# Nanobody variants against ribonuclease VapC

The target is ribonuclease VapC from an Actinomycetes bacterium: MRVYCDANILLKRVLNEPDSADIESRLEQLLLENAELLSSQITQVEVERTMRRVAGMRQPLQVESALGQVTLVDLKEPVFQNAADVPYRYLTALDAIHVATAFTVSADLVLTLDKQMRAACEELGMAVGP

The starting nanobody, numbered sequentially like the target, is: QVQLVESGGGLVQPGGSLRLSCAASGSISGATVVGWYRQAPGEQRESVASMFRGGSALYADSVKGRFTISRDNAKNTVALQMNSLKPEDTAVYYCHANFRLRGRIVKYWGQGTQVTVSS

Computed backbone of the complex, before any changes:
Amino acid sequence: MRVYCDANILLKRVLNEPDSADIESRLEQLLLENAELLSSQITQVEVERTMRRVAGMRQPLQVESALGQVTLVDLKEPVFQNAADVPYRYLTALDAIHVATAFTVSADLVLTLDKQMRAACEELGMAVGP
Amino acid sequence: QVQLVESGGGLVQPGGSLRLSCAASGSISGATVVGWYRQAPGEQRESVASMFRGGSALYADSVKGRFTISRDNAKNTVALQMNSLKPEDTAVYYCHANFRLRGRIVKYWGQGTQVTVSS
Repeated sequence: MRVYCDANILLKRVLNEPDSADIESRLEQLLLENAELLSSQITQVEVERTMRRVAGMRQPLQVESALGQVTLVDLKEPVFQNAADVPYRYLTALDAIHVATAFTVSADLVLTLDKQMRAACEELGMAVGP
Repeated sequence: QVQLVESGGGLVQPGGSLRLSCAASGSISGATVVGWYRQAPGEQRESVASMFRGGSALYADSVKGRFTISRDNAKNTVALQMNSLKPEDTAVYYCHANFRLRGRIVKYWGQGTQVTVSS
């Protein structure tokens, strides 16, 4: 089972927010079921920038923890071409990259809290959680 | 209800071409997405290509540039043109159509057609 996680989902592993415990438990259970956790190389940039902004300095160990056991898919030309072809006007270029990446790796489940990304992934036939 | 029937599969040499067709018993004009999945023996089913109602299409990395999805709403068909075929394209190919009904996505699948790429 291939599970695509956006940055906000993975950040719950290192940020103390109201939904962090539930999302961490979901990710741990998926790993126990031998799910392959996937995201994008752009997600590393998002996580690094968020941790730097929140902490006021670079947080390499927390970034490593957020991205632990996650395979980051390279940003190569086929992903960019798919991202350009995602037709939803309400998606930013960044969100289109996430949707395109999830489709490109044939994700079975997409984990995101973004309602617009959820709608796009659902129309493509990917299950969406949490 | 929509029934989907695939055709056009068969045996082809590496580098060859096939055109798959999917005939629908009901209208697919309301489908939000139509597309093709494939499954090789012992592997998980994987996306090959999907087309949105507006005509934009997405492709898996392994087929981009070689495969082209098309949709004919008047004929109620979806097609997959497969060029430059490789042995790793060997699989059962499934047509699908996804509808948003009362806020949920409902998927319809065909029975599949075998594509075998071999010398």

Every structure and every effect on binding described here comes from computation, not experiment.

1. If the starting nanobody acquires F52M+R100F, which direction is binding predicted to move? Result: Sharply downward. In the parent sequence, F52 in CDR2 rests against target P87, Y88 and L124, while R100 in CDR3 forms a salt bridge with target E122. The variant has no reliably modelled pose. Losing either the aromatic ring or the positive charge could be responsible, and the pair does not separate them.

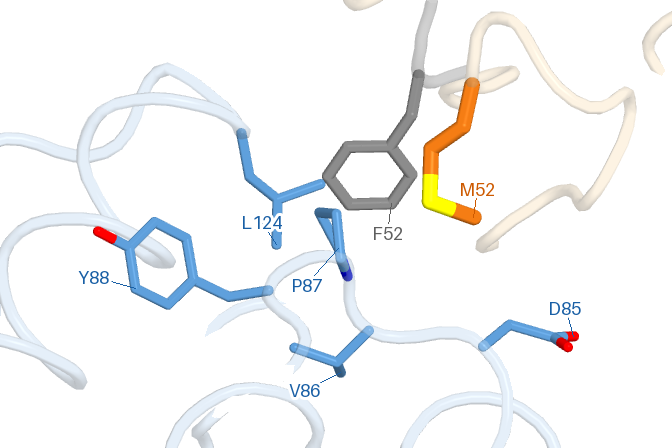
F52M is shown beside target D85, V86, P87, Y88 and L124, with the old side chain gray, the new one orange and target residues blue. Throughout, dashed lines are the polar contacts of just the one model drawn; the text counts only contacts that most of the models share.

2. Which direction does predicted binding move with V33S+I105K? Result: Upward. In CDR1, V33 lies against target E123 and L124, whereas S33 uses its hydroxyl to hydrogen-bond to the E123 backbone. In CDR3, K105 keeps isoleucine's contact with target E122 and adds a salt bridge to it. Either polar interaction could help, so neither replacement takes sole credit. Both enter the parent sequence.

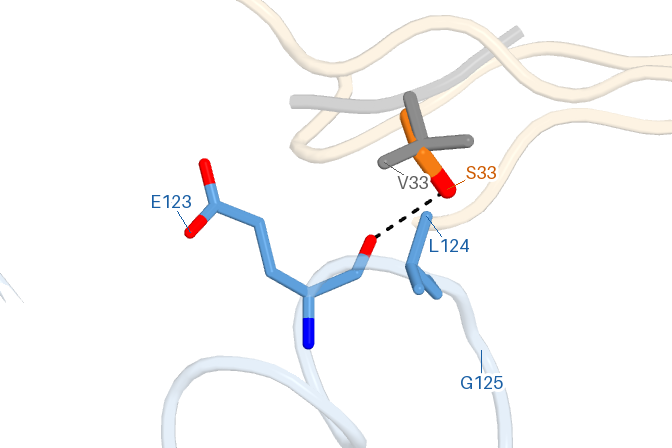
V33S is shown with target E123, L124 and G125.

3. How is H96V predicted to fare against the target compared with the parent sequence? Result: It fares better. Neither histidine nor valine at this CDR3 position makes steady contact with the target. Elsewhere, binder framework residue S47 gains hydrogen bonds to target S106 and the F103 backbone, and binder K64 meets target P78. The effect is presumably indirect, since local contacts do not explain it. H96V is carried forward.

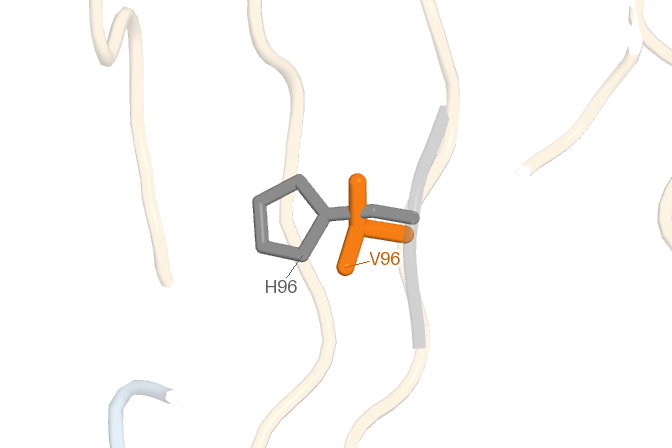
H96V is shown alone, with no target residue near enough to draw.

4. Does F52I make this nanobody a better binder in the model? Result: No, a much worse one. Binder F52 spans target V86, P87, E123 and L124, but I52 reaches only P87 and L124. The hydrogen bonds from binder S56 and N98 to the backbones of target D85 and L124, respectively, also disappear. Isoleucine is hydrophobic too, so the site appears to need the breadth of the flat ring.

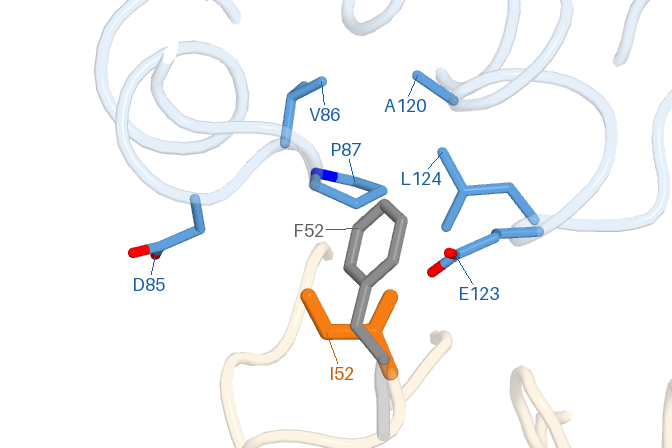
F52I is shown among target D85, V86, P87, A120, E123 and L124.

5. Would L58Y+K107N be worth keeping for predicted binding? Result: No, binding declines steeply. In the parent sequence, L58 in CDR2 nestles among target N82, D85, V86, F103 and L124. K107 in CDR3 touches target G125 and hydrogen-bonds to its backbone. The variant cannot be placed with confidence. Tyrosine may crowd the leucine site, or asparagine may be too short to reach G125.

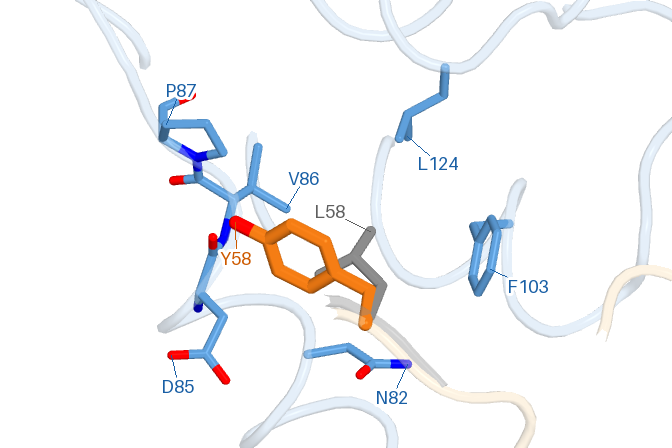
L58Y is laid onto the earlier design's pose, with target N82, D85, V86, P87, F103 and L124.

6. Supposing the parent sequence takes on F52P, where is binding expected to go? Result: Far downward. No dependable pose emerges to replace the one in which binder F52 covers target V86, P87, E123 and L124. Proline probably offers too little surface for this patch, and its constrained backbone may also distort CDR2.

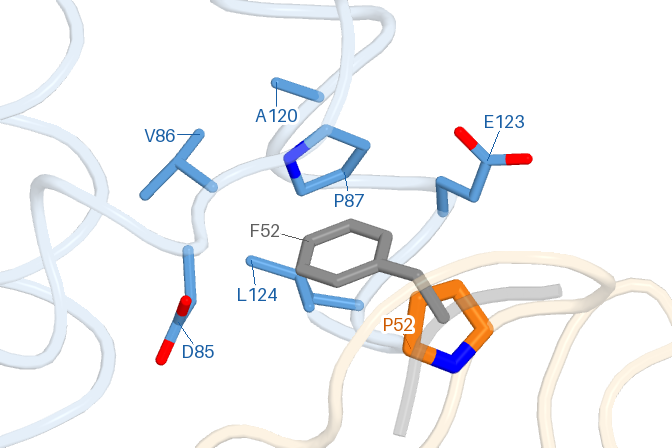
F52P is shown with target D85, V86, P87, A120, E123 and L124.

7. Which way does modelled binding move with S33G+K105R? Result: Nowhere; it stays about flat. Binder G33 only grazes target E123, giving up serine's backbone hydrogen bond there and its contact with L124. Binder R105 still touches target E122, but without the salt bridge. Binder T32 loses its hold on E123, while binder R53 gains a hydrogen bond to it and F52 reaches target Y88 and A120. These gains may offset the losses. The parent sequence is unchanged.

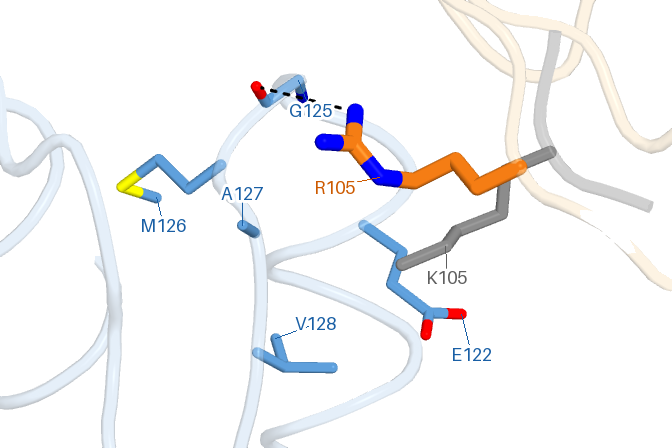
K105R is shown with target E122, G125, M126, A127 and V128.

8. How is L58E expected to compare with the parent sequence? Result: It fares far worse. Binder L58 sits against the nonpolar side chains of target V86, F103 and L124, with N82 and D85 alongside. The glutamate variant yields no trustworthy pose. Burying a negative charge in this largely hydrophobic site, next to acidic D85, is a plausible cause.

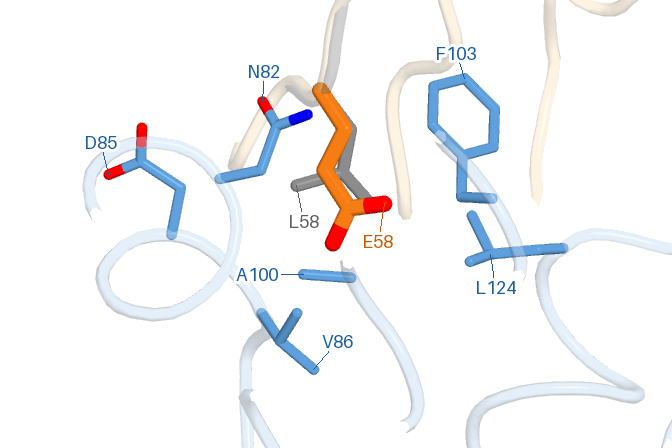
L58E is laid onto the earlier design's pose, with target N82, D85, V86, A100, F103 and L124.

9. Is Y59F predicted to make this a better binder? Result: No, it is essentially no different. This CDR2 residue hydrogen-bonds to target N82 through its own backbone, and F59 does the same. The tyrosine hydroxyl takes no part in that bond, which probably explains why it is dispensable. The parent sequence retains Y59.

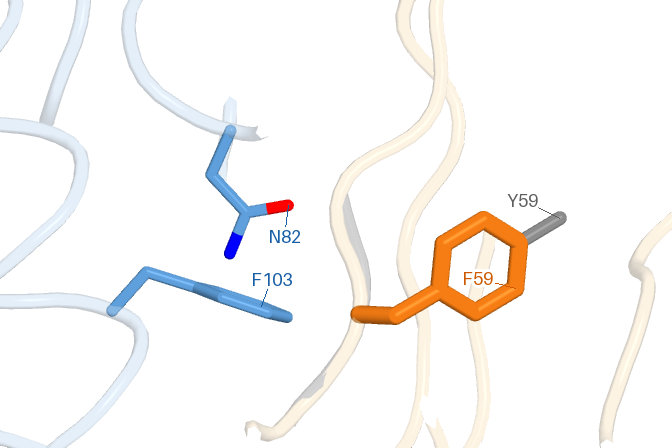
Y59F is shown with target N82 and F103.

10. If S50R were adopted, would predicted binding justify keeping it? Result: No, binding declines. S50 in CDR2 touches target F103, and R50 extends that contact to L124. However, binder T32 loses its hold on target E123 and binder S33 leaves L124, although S33 and R53 make new contacts with E123. A long, charged side chain seems ill suited to this nonpolar spot and may displace CDR1.

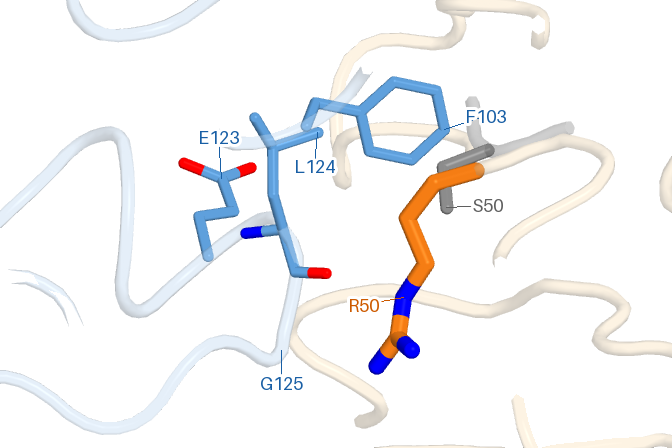
S50R is shown with target F103, E123, L124 and G125.

11. Should the parent sequence acquire F52L, which direction would computed binding move? Result: Steeply downward. Binder L52 keeps target P87, E123 and L124 but no longer reaches V86. Target L124 also loses its contact with binder S33 and its backbone hydrogen bond with binder N98. Together with the isoleucine and proline variants, this suggests that a smaller aliphatic side chain cannot stand in for the aromatic ring.

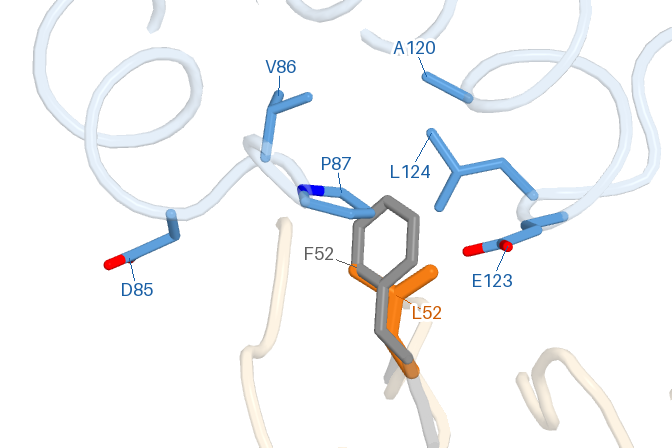
F52L is shown among target D85, V86, P87, A120, E123 and L124.

12. Which direction does predicted binding take with S50R+S56K? Result: Downward, by a wide margin. Binder R50 again touches target F103 and L124. In CDR2, K56 trades serine's hydrogen bond to the backbone of target D85 for a salt bridge with its side chain. Binder S47 loses hydrogen bonds to target F103 and S106. The drop exceeds that of S50R alone, so lysine appears to add harm in this setting despite the matching charges.

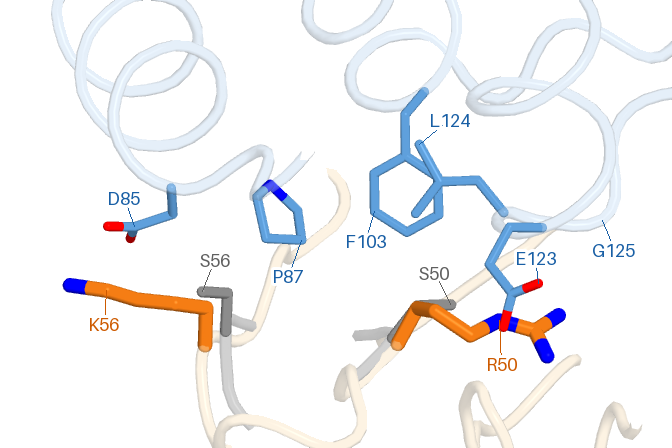
S50R+S56K is shown with target D85, P87, F103, E123, L124 and G125.

13. How does S33I+K105I fare against the parent sequence in the prediction? Result: It fares much worse. Binder I33 touches target E123 and L124 but cannot make serine's hydrogen bond. Binder I105 lies against target E123, and the salt bridge to E122 is gone. Binder T32 loses its hydrogen bond to E123, and framework residues Q44 and R45 lose target R2. Despite new contacts elsewhere, the interface seems to settle less favorably, and this pair alone cannot show which replacement is responsible.

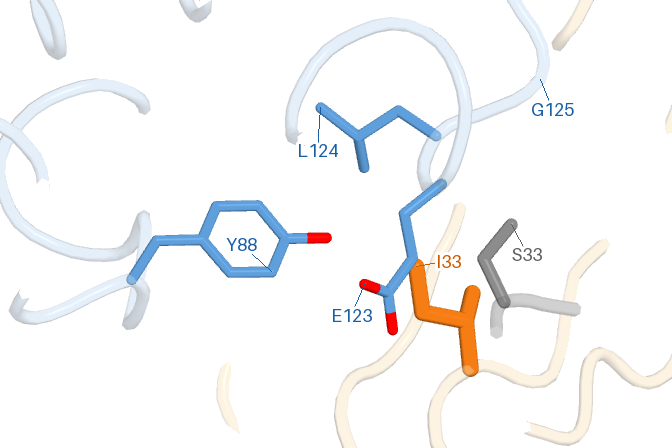
S33I is shown with target Y88, E123, L124 and G125.

14. Does G30D+K105I make for a better binder, as modelled? Result: Yes, it does. Position 30 in CDR1 has no steady target contact as either glycine or aspartate. Binder I105 stays against target E122 without the salt bridge. The contacts do not explain the gain, and neither replacement is tested alone. Still, isoleucine is tolerated at 105 here, which makes S33I the likelier cause of the previous variant's decline. Both replacements enter the parent sequence.

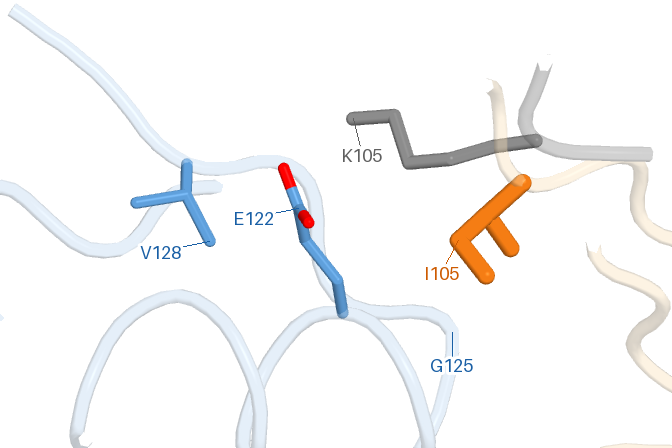
K105I is shown with target E122, G125 and V128.

15. Would T32H be worth adopting for its expected effect on binding? Result: No, binding weakens. T32 in CDR1 touches target E123 and hydrogen-bonds to its backbone. H32 keeps the contact but not the bond, and neighboring S33 loses target L124. Threonine's short side chain probably places its hydroxyl where the larger histidine ring cannot put a donor.

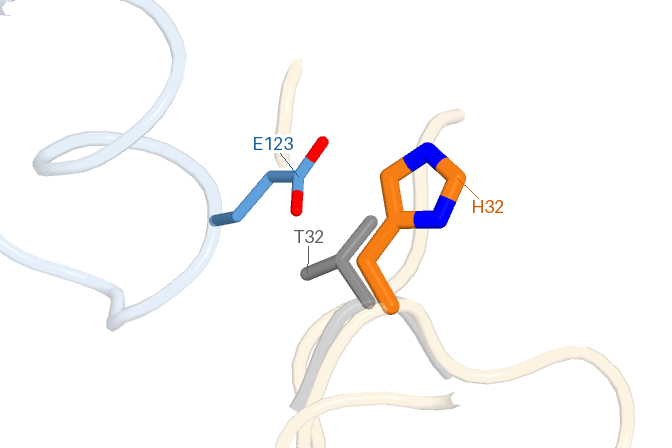
T32H is shown beside target E123.

16. If the parent sequence acquires N98Y, which way is binding predicted to move? Result: Downward. N98 in CDR3 hydrogen-bonds to the backbone of target L124 and touches G125. Y98 touches both but lacks the bond. Binder K107 loses its hydrogen bond to G125, and binder S47 loses bonds to target F103 and S106. Binder R45 gains a salt bridge with target D108 but approaches the like-charged R2. The bulky ring seems to unsettle polar contacts well beyond its own site.

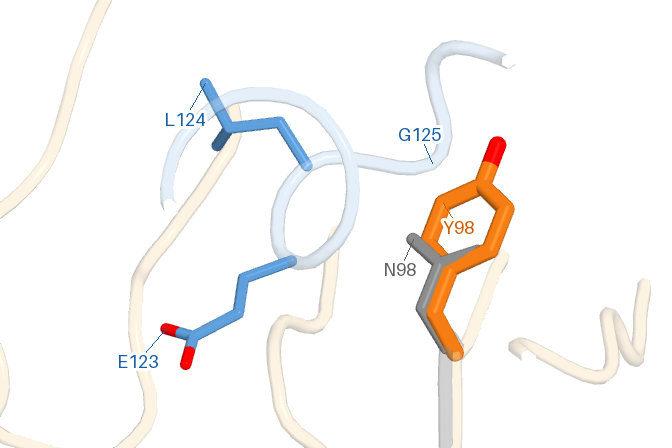
N98Y is shown with target E123, L124 and G125.

17. Which direction does computed binding move with S50F+N98Y? Result: Sharply downward. Binder F50 touches only target F103, as serine does, and binder Y98 again lacks the hydrogen bond to target L124. Binder S33 loses L124, and binder S47 loses hydrogen bonds to target F103 and S106. The decline is larger than with N98Y alone. Alongside S50R, this suggests that position 50 has little room for bulk, whether charged or aromatic.

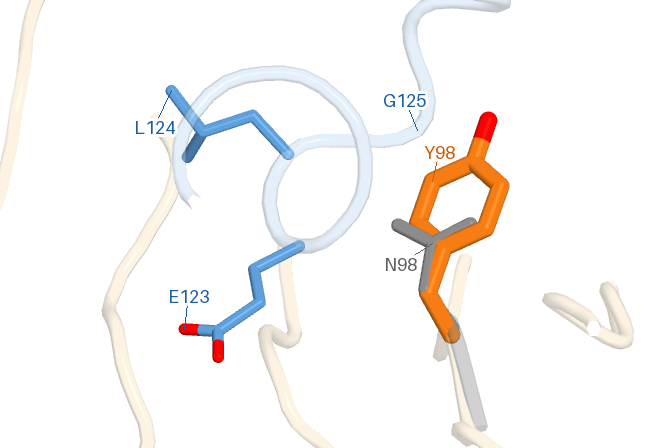
The N98Y replacement of this pair is shown with target E123, L124 and G125.

The best design overall is variant 14, which has a confidently modelled interface and is predicted to bind far better than the starting nanobody. It carries G30D+V33S+H96V, with position 105 back at its original isoleucine.

Its sequence is: QVQLVESGGGLVQPGGSLRLSCAASGSISDATSVGWYRQAPGEQRESVASMFRGGSALYADSVKGRFTISRDNAKNTVALQMNSLKPEDTAVYYCVANFRLRGRIVKYWGQGTQVTVSS

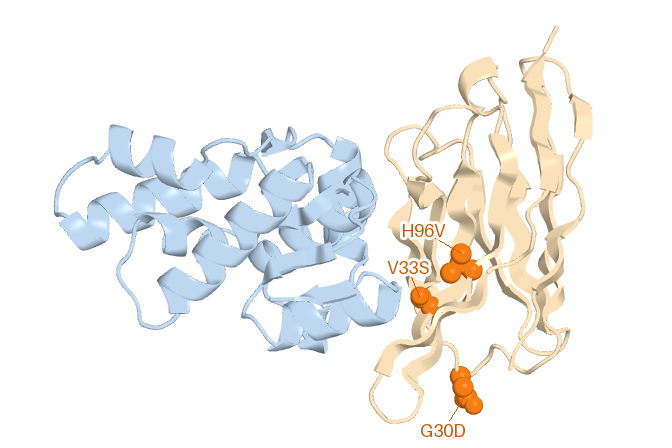
The whole final complex is shown with the target pale blue, the binder pale orange and the side chains that differ from the start as orange spheres.

The predictions favor a binder that covers the target's nonpolar patch around V86, P87, F103 and L124 with an aromatic F52 and a hydrophobic L58, while keeping a small serine at 50. Around that patch, they favor compact polar side chains that bond to the target backbone: binder T32 and S33 to E123, N98 to L124, and S56 to D85. Glycine is tolerated at 33 when paired with R105. The best design also keeps binder S47 against target F103 and S106, R100 paired with E122, and K107 bonded to G125, though none of these is tested alone.

Binder position 59 accepts either tyrosine or phenylalanine, and 105 does not require a charge. Away from direct contact, the predictions favor valine over histidine at 96, while D30 is supported only together with I105. They disfavor smaller aliphatic residues at 52, a negative charge at 58, and bulkier side chains at 32, 50, 98 and probably 33. An added salt bridge is no assurance of better predicted binding, particularly when it replaces a hydrogen bond to the target backbone.